Editing a nanobody against ARAD1C33550p

A histidine on a strand of the target, ARAD1C33550p, marks this site, offering both its ring and its backbone to the binder, a 126-residue nanobody. All structures and binding outcomes here are computed, not measured.

Target sequence: MSTKDKVEQYIKEHKVFIASKSYCPFCKRAKDLLRSLDVEFFAIELDQIPDGAEIQDILEEITKQRTVPNIFINGVHVGGCDDLFKAHDSGKLKELLGQ

Starting nanobody: QVQLQESGGGLVQAGGSLRLSCAASGGTSSLAAMAWFRQAPGKAREFAAGIAWNGSLTDYEDSVKGRFTISRDNAKNTMYLQMNSLKPEDTAVYYCAAPVILNLKASREEEGYDYWGKGTQVTVSS

Predicted complex (target, then binder):
């Protein structure tokens, strides 16, 4: 299975998918928001896996965003930490989650 | 590859209604985001309405909000645009579009969409 196939599978098969880095404060902040809402998420820590750099390259290609956190909900690219908070504050996050 | 086919266009008097359909084929529904764009004579192609995921996320350009309703039938891989209270200003070629991945920030822009239909003409006479 190619790395591109893995990335597409992560996005397709998880209600909330986050490409993350374990040391990133914005990644922690995004995860903390989701936890506070009792929203489950699947995160991969790009700095801790052998193909993390390639995954980040693929995510940049398909989303035009290289930065982490890189957040997908039900297959929709939401963006980074600030984008997640904006979606939450506007009520859009609830819609994306199907709540 | 995903192929999109529009239908349902035609000539209608102002105040009338039309229902457009867009059938998707080629084996993938791109995680269920699709949109209608329209191109009026002499103008750029612009976003009209979009729908994402199981129908829970909809978006409308201001000039059509309240008059147009987007919907989809996931079992048929078909998106619909119900157009009511049509105005001469709604005259355009209407295009169905779908992305590989919907980027929320680019959801109203042509660049956010990867697959396009050939378009269907809607003409609203006064």
């Amino acid at each position: 299975m190619s790395t591109k196939d893995k990335v597409e599978q992560y996005i397709k098969e998880h209600k909330v998918f986050i490409a993350s880095k374990s040391y990133c404060p914005f990644c922690k902040r995004a995860k903390d928001l989701l936890r506070s809402l009792d929203v489950e998420f699947f995160a991969i820590e790009l700095d801790q896996i052998p193909d993390g750099a390639e995954i980040q390259d693929i995510l940049e290609e398909i989303t035009k965003q290289r930065t982490v956190p890189n957040i997908f909900i039900n297959g929709v690219h939401v963006g980074g930490c600030d984008d997640l908070f904006k979606a939450h504050d506007s009520g859009k996050l609830k819609e994306l989650l199907g709540q | 590859q995903v192929q999109l086919q529009e239908s349902g266009g035609g000539l209608v008097q102002a105040g009338g209604s039309l229902r457009l359909s867009c059938a998707a084929s080629g084996g993938t529904s791109s995680l269920a985001a699709m949109a209608w764009f329209r191109q009026a004579p002499g103008k750029a192609r612009e976003f009209a309405a979009g729908i994402a995921w199981n129908g829970s996320l909809t978006d409308y350009e201001d000039s059509v909000k309240g008059r147009f309703t987007i919907s989809r039938d996931n079992a048929k891989n078909t998106m619909y645009l119900q157009m009511n209270s049509l105005k001469p200003e709604d005259t355009a070629v209407y295009y169905c579009a779908a992305p590989v991945i919907l980027n929320l920030k680019a959801s109203r822009e042509e660049e956010g969409y990867d697959y396009w239909g050939k378009g269907t003409q809607v003409t609203v006479s006064s």

Numbering is sequential along each chain, with no antibody scheme applied. The histidine is target His77. At the start, binder Leu102 and Leu104 in CDR3 form backbone hydrogen bonds with it and rest against target Val76. Binder Asn103 also meets His77, and binder Lys105 forms a salt bridge with target Asp83. Each mutant is built on the running best and compared with it.

Here's the takeaway for A32S: predicted binding improves. Binder Ala32 in CDR1 has no lasting target contact, while serine grazes target Gly75. In CDR2, binder Ser56 gains a hydrogen bond to the target's Glu95 backbone and binder Leu57 meets target Leu96, so the benefit may be indirect. A32S is carried forward.

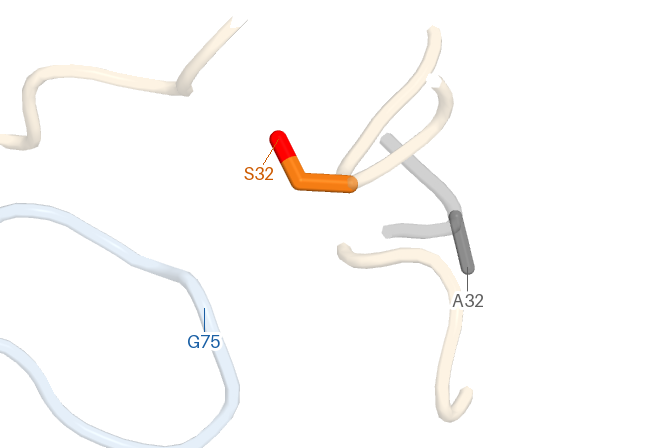
A32S near target Gly75, with the old side chain gray, the new one orange and target residues blue. Only one of the repeated predictions is pictured each time, with dashes for its possible hydrogen bonds; some don't hold up in repeat predictions, and the text doesn't count them.

In the L102S mutant, predicted recognition of the target is far poorer than in the running best. The leucine covers target Val76 and bonds to the His77 backbone, but with serine the nanobody cannot be placed reliably. A small polar group is probably a poor partner for valine.

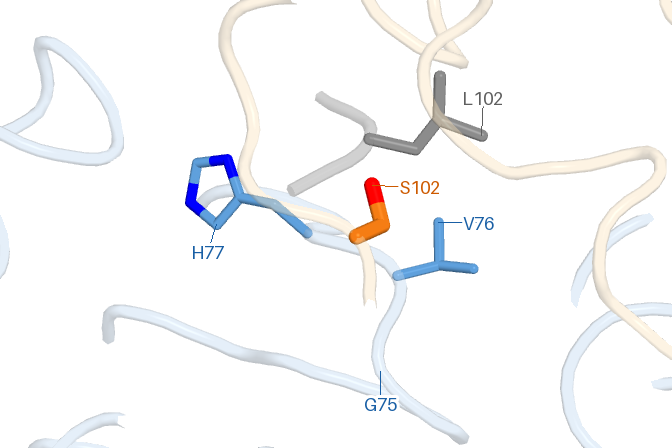
L102S with target Gly75, Val76 and His77.

I101F in the binder is expected to lower affinity. In the running best, this CDR3 isoleucine lies against target Phe72, whereas the new ring meets target Glu8, Ile11 and Ile62. These helix contacts apparently do not replace the fit of the smaller, branched side chain.

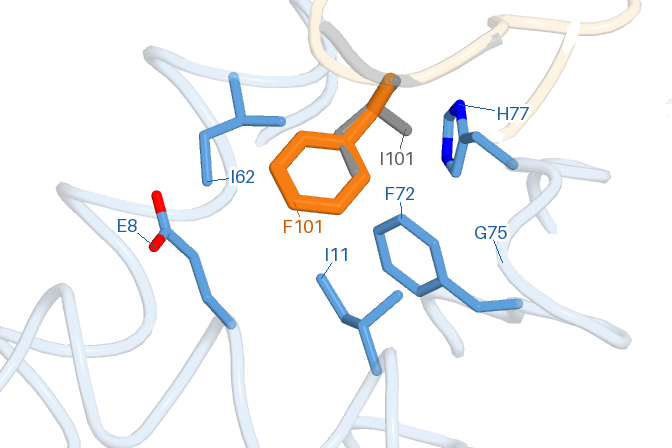
I101F among target Glu8, Ile11, Ile62 and Phe72.

For L102F, the computed consequence is much worse binding. Phenylalanine keeps the contact with target Val76 and the backbone bond to His77, but binder Leu104 loses its own hold on that valine. The larger ring may crowd a surface that the leucines share.

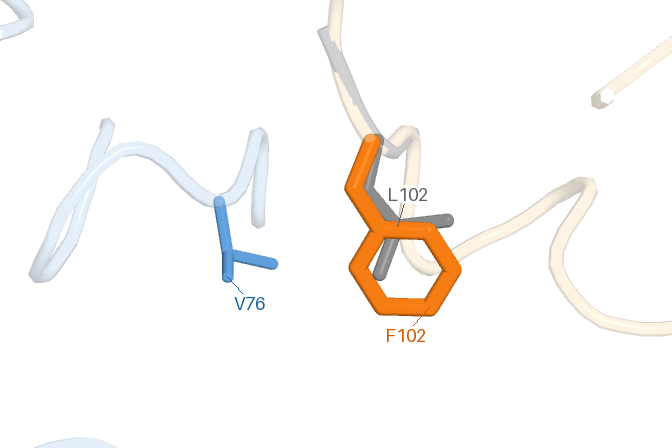
L102F beside target Val76.

The takeaway for L104V is that predicted binding deteriorates sharply. Binder Leu104 sits against target Val76 and pairs with the His77 backbone, and the mutant has no dependable bound arrangement. Valine is still hydrophobic, which suggests that leucine's reach and shape matter.

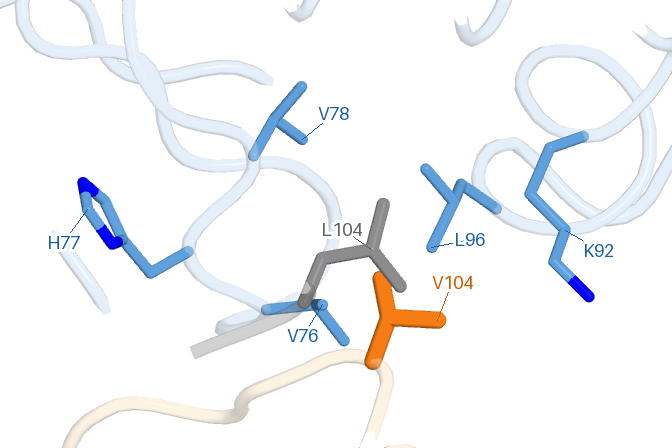
L104V with target Val76, His77, Val78, Lys92 and Leu96.

In the S29F mutant, modelled recognition falls far below that of the running best. Binder Ser29 in CDR1 only brushes target Lys12, yet with phenylalanine the placement of the nanobody becomes uncertain. So light a contact does not explain so large a loss.

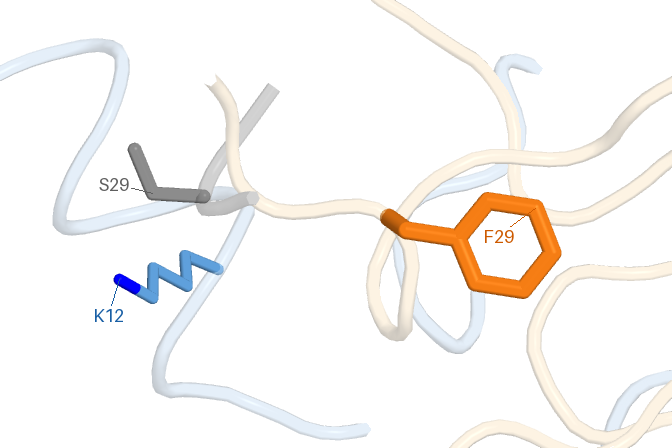
S29F laid onto the earlier design's pose, near target Lys12.

L57K is expected to lower affinity greatly. Binder Leu57 leans on Glu95 and Leu96 in a target helix, and the lysine mutant yields no trustworthy complex. Despite the nearby glutamate, this spot seems to call for nonpolar packing more than a positive charge.

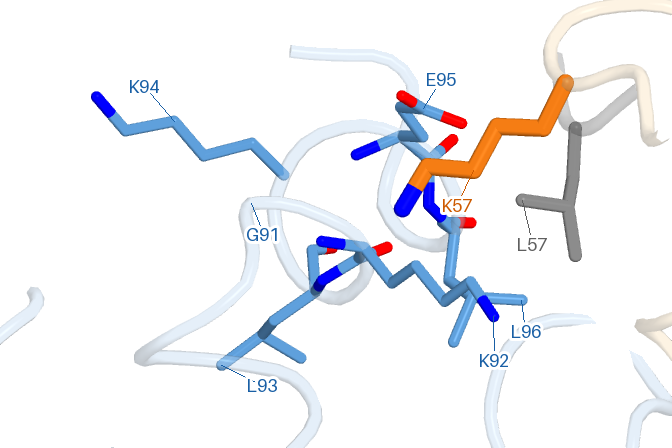
L57K laid onto the earlier design's pose, by target Lys92, Glu95 and Leu96.

With I101A, computed binding worsens greatly. Alanine lacks most of the side chain that reaches target Phe72, and no clear binding mode emerges. Taken with I101F, this suggests a space suited to a medium-sized hydrophobic group.

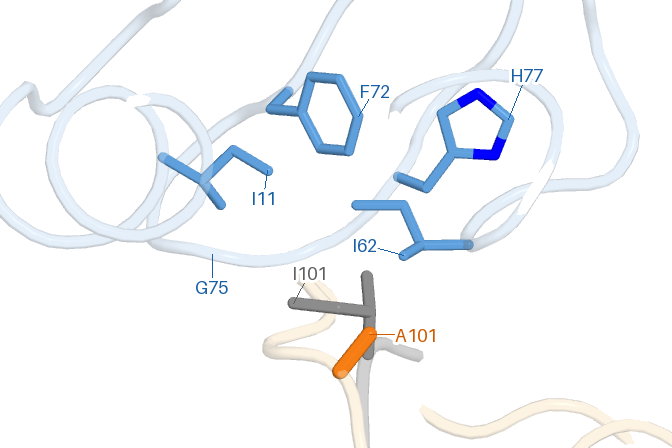
I101A laid onto the earlier design's pose, among target Ile11, Ile62 and Phe72.

Here's the takeaway for S29D: predicted binding holds about steady. Like serine, aspartate only skims target Lys12, and the opposite charges bring no evident gain. The running best keeps Ser29.

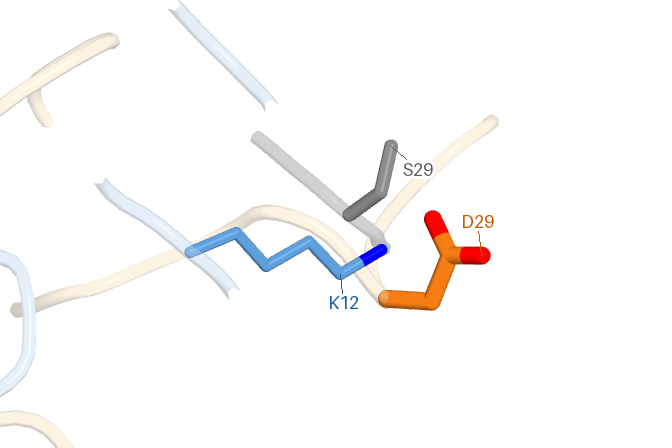
S29D beside target Lys12.

In the L102A mutant, predicted recognition is poorer than in the running best. Alanine retains the contact with target Val76 and the His77 backbone bond. However, binder Leu57 leaves target Leu96, and binder Asn103 loses its hydrogen bond and packing with target His77. A smaller side chain here may loosen the wider interface.

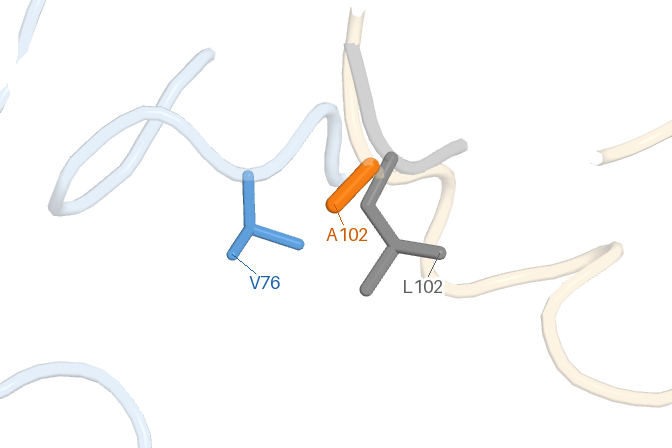
L102A beside target Val76.

L104D in the binder is expected to weaken affinity severely. Where leucine engages target Val76 and His77, aspartate leaves the nanobody without a reliable position. It is short, like valine, and probably adds the cost of burying a charge against nonpolar surface.

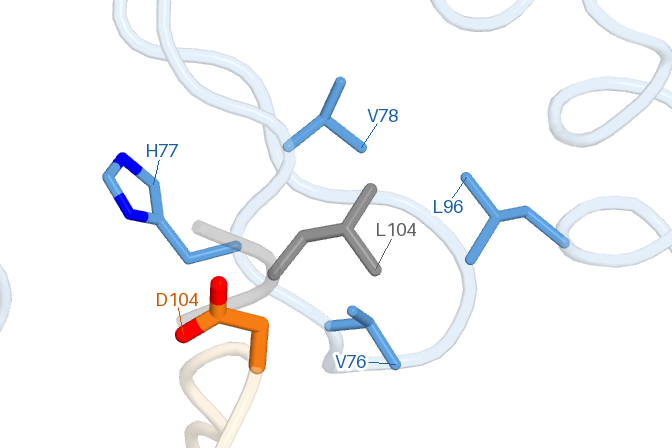
L104D with target Val76, His77, Val78 and Leu96.

For S56N, the computed consequence is better binding. Binder Ser56 hydrogen-bonds to the backbone of target Glu95, and with asparagine the link runs backbone to backbone. Binder Ser32 settles against target Gly75 and binder Asn54 against target Asn74, although binder Asn103 loses its packing with His77. The gain may come from a reseating of CDR2. The running best is now A32S/S56N.

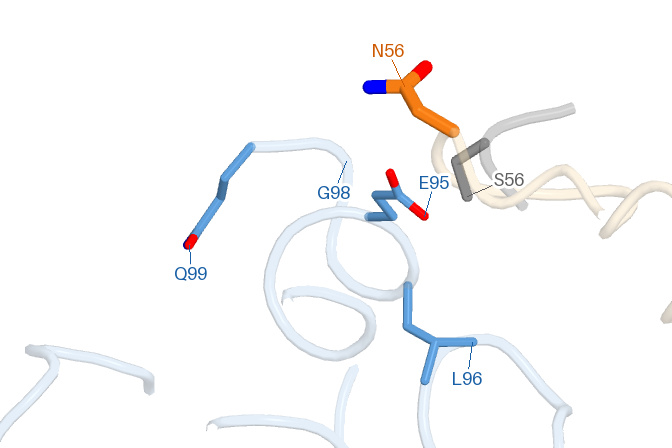
S56N with target Glu95, Leu96, Gly98 and Gln99.

The takeaway for L57D is a steep fall in predicted binding. Binder Leu57 now lies against target Lys92, Glu95 and Leu96 and shares a backbone hydrogen bond with Glu95. The aspartate mutant cannot be placed with confidence. Both charges fare badly here, pointing to a need for nonpolar contact.

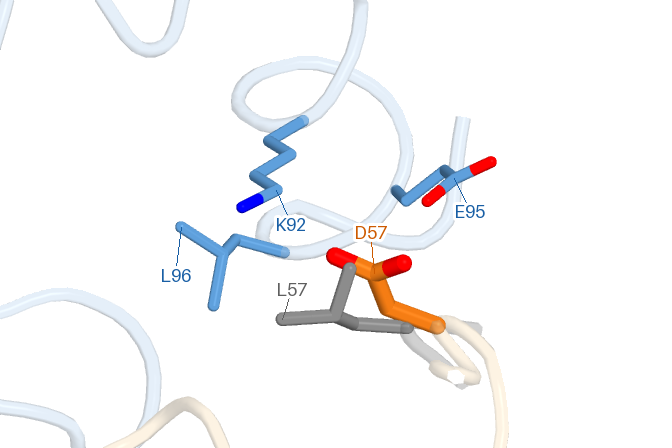
L57D laid onto the earlier design's pose, by target Lys92, Glu95 and Leu96.

In the L102M mutant, modelled recognition is far poorer than in the running best. Methionine preserves the local contacts with target Val76 and His77, but binder Asn56 loses its backbone bond to target Glu95 and binder Leu57 parts from target Lys92. Similar size and hydrophobicity seem insufficient without leucine's branched shape.

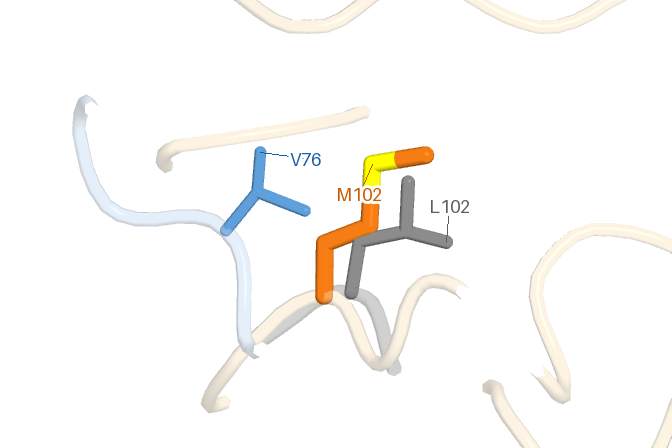
L102M beside target Val76.

L102Y is expected to reduce affinity by a wide margin. Tyrosine also keeps the contacts with target Val76 and His77. Binder Trp53 picks up target Asn74, but the contacts that arrived with S56N, at binder Ser32, Asn54 and Asn56, disappear. The bulky ring may shift how the other loops sit.

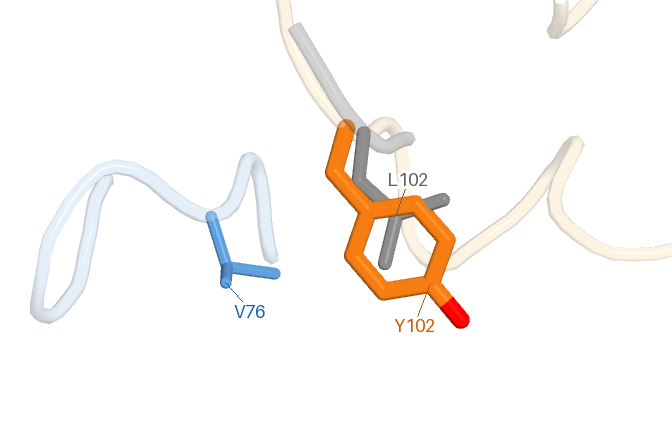
L102Y beside target Val76.

With L102G, computed binding becomes much worse. Glycine has no side chain to cover target Val76, and the complex is no longer well defined. Its flexibility may also unsettle the backbone pairing with target His77.

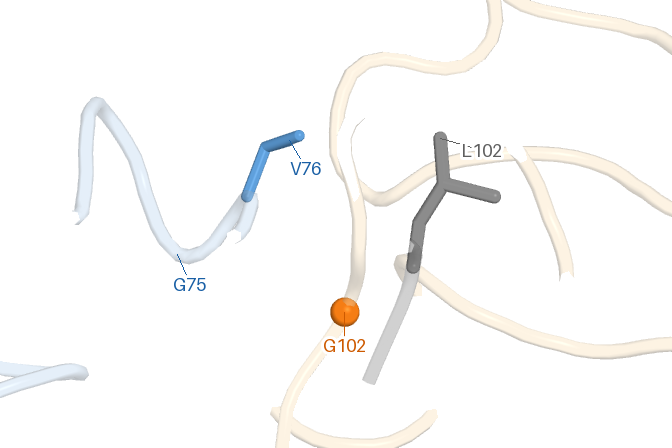
L102G with target Gly75 and Val76.

Here's the takeaway for N54R: predicted binding improves. Arginine at this CDR2 position keeps asparagine's contact with target Asn74 and adds a hydrogen bond to the backbone of target Lys12. Its length probably brings a donor to a carbonyl that asparagine cannot reach. N54R joins the running best.

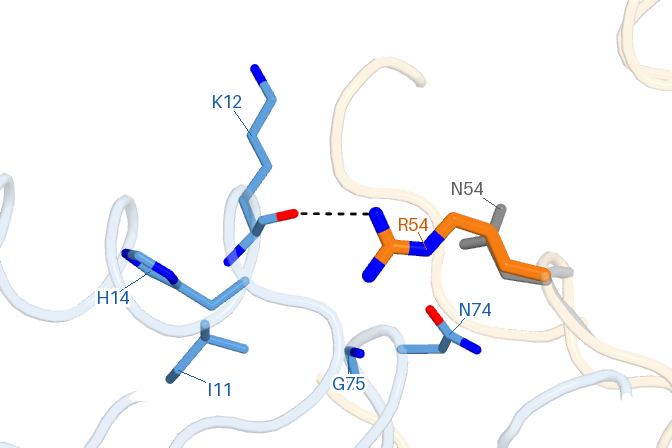
N54R with target Lys12, His14 and Asn74.

In the G55S mutant, predicted recognition is poorer than in the running best. Binder Gly55 in CDR2 makes only glancing contact with target Asn74, Glu95, Leu96 and Gly98. Serine bonds to the Glu95 backbone and rests on Leu96, and binder Arg54 gains a backbone hydrogen bond to Asn74. Binder Asn56, however, loses its hydrogen bond and packing with target Gly98. Glycine may allow a loop shape worth more than the added contacts, and it stays.

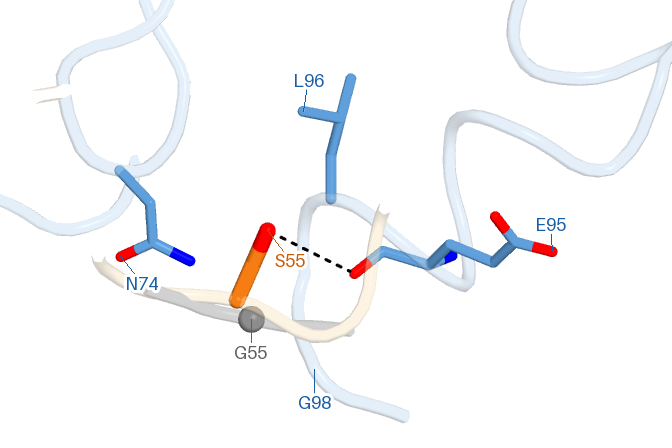
G55S with target Asn74, Glu95, Leu96 and Gly98.

The overall best is A32S/N54R/S56N, which has a confidently modelled interface and is predicted to bind far better than the starting nanobody.

Final nanobody: QVQLQESGGGLVQAGGSLRLSCAASGGTSSLSAMAWFRQAPGKAREFAAGIAWRGNLTDYEDSVKGRFTISRDNAKNTMYLQMNSLKPEDTAVYYCAAPVILNLKASREEEGYDYWGKGTQVTVSS

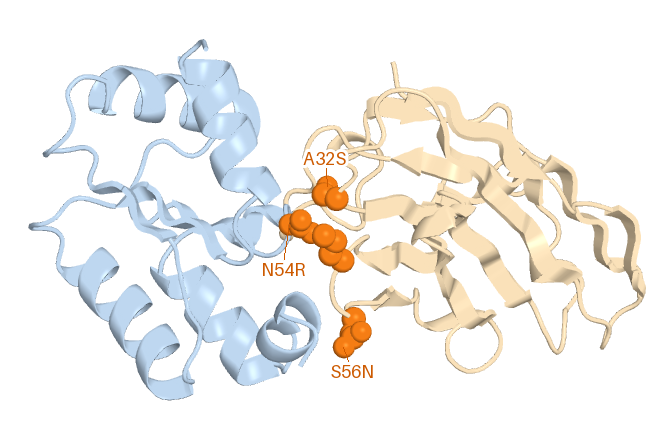
The final complex, with the target pale blue, the binder pale orange and the side chains that differ from the start as orange spheres.

The predictions favor a binder anchored by CDR3, with Leu102 and Leu104 covering target Val76 and pairing with the backbone of target His77. Every replacement tried at either position does worse, even when the local contacts survive. They also favor isoleucine at binder position 101, near target Ile11, Ile62 and Phe72, and leucine at binder position 57, against the target helix bearing Leu96. The salt bridge from binder Lys105 to target Asp83 persists, though no mutant tests it.

Around that core, the predicted gains come from polar side chains in the binder's other loops: a small serine at 32 beside target Gly75, a long arginine at 54 reaching the target's Lys12 backbone, and asparagine at 56 along target Glu95 and Gly98, with glycine kept at 55. In the binder, the predictions argue against charge at 57 or 104, shortening at 101, 102 or 104, methionine at 102, and aromatic bulk at 29, 101 or 102.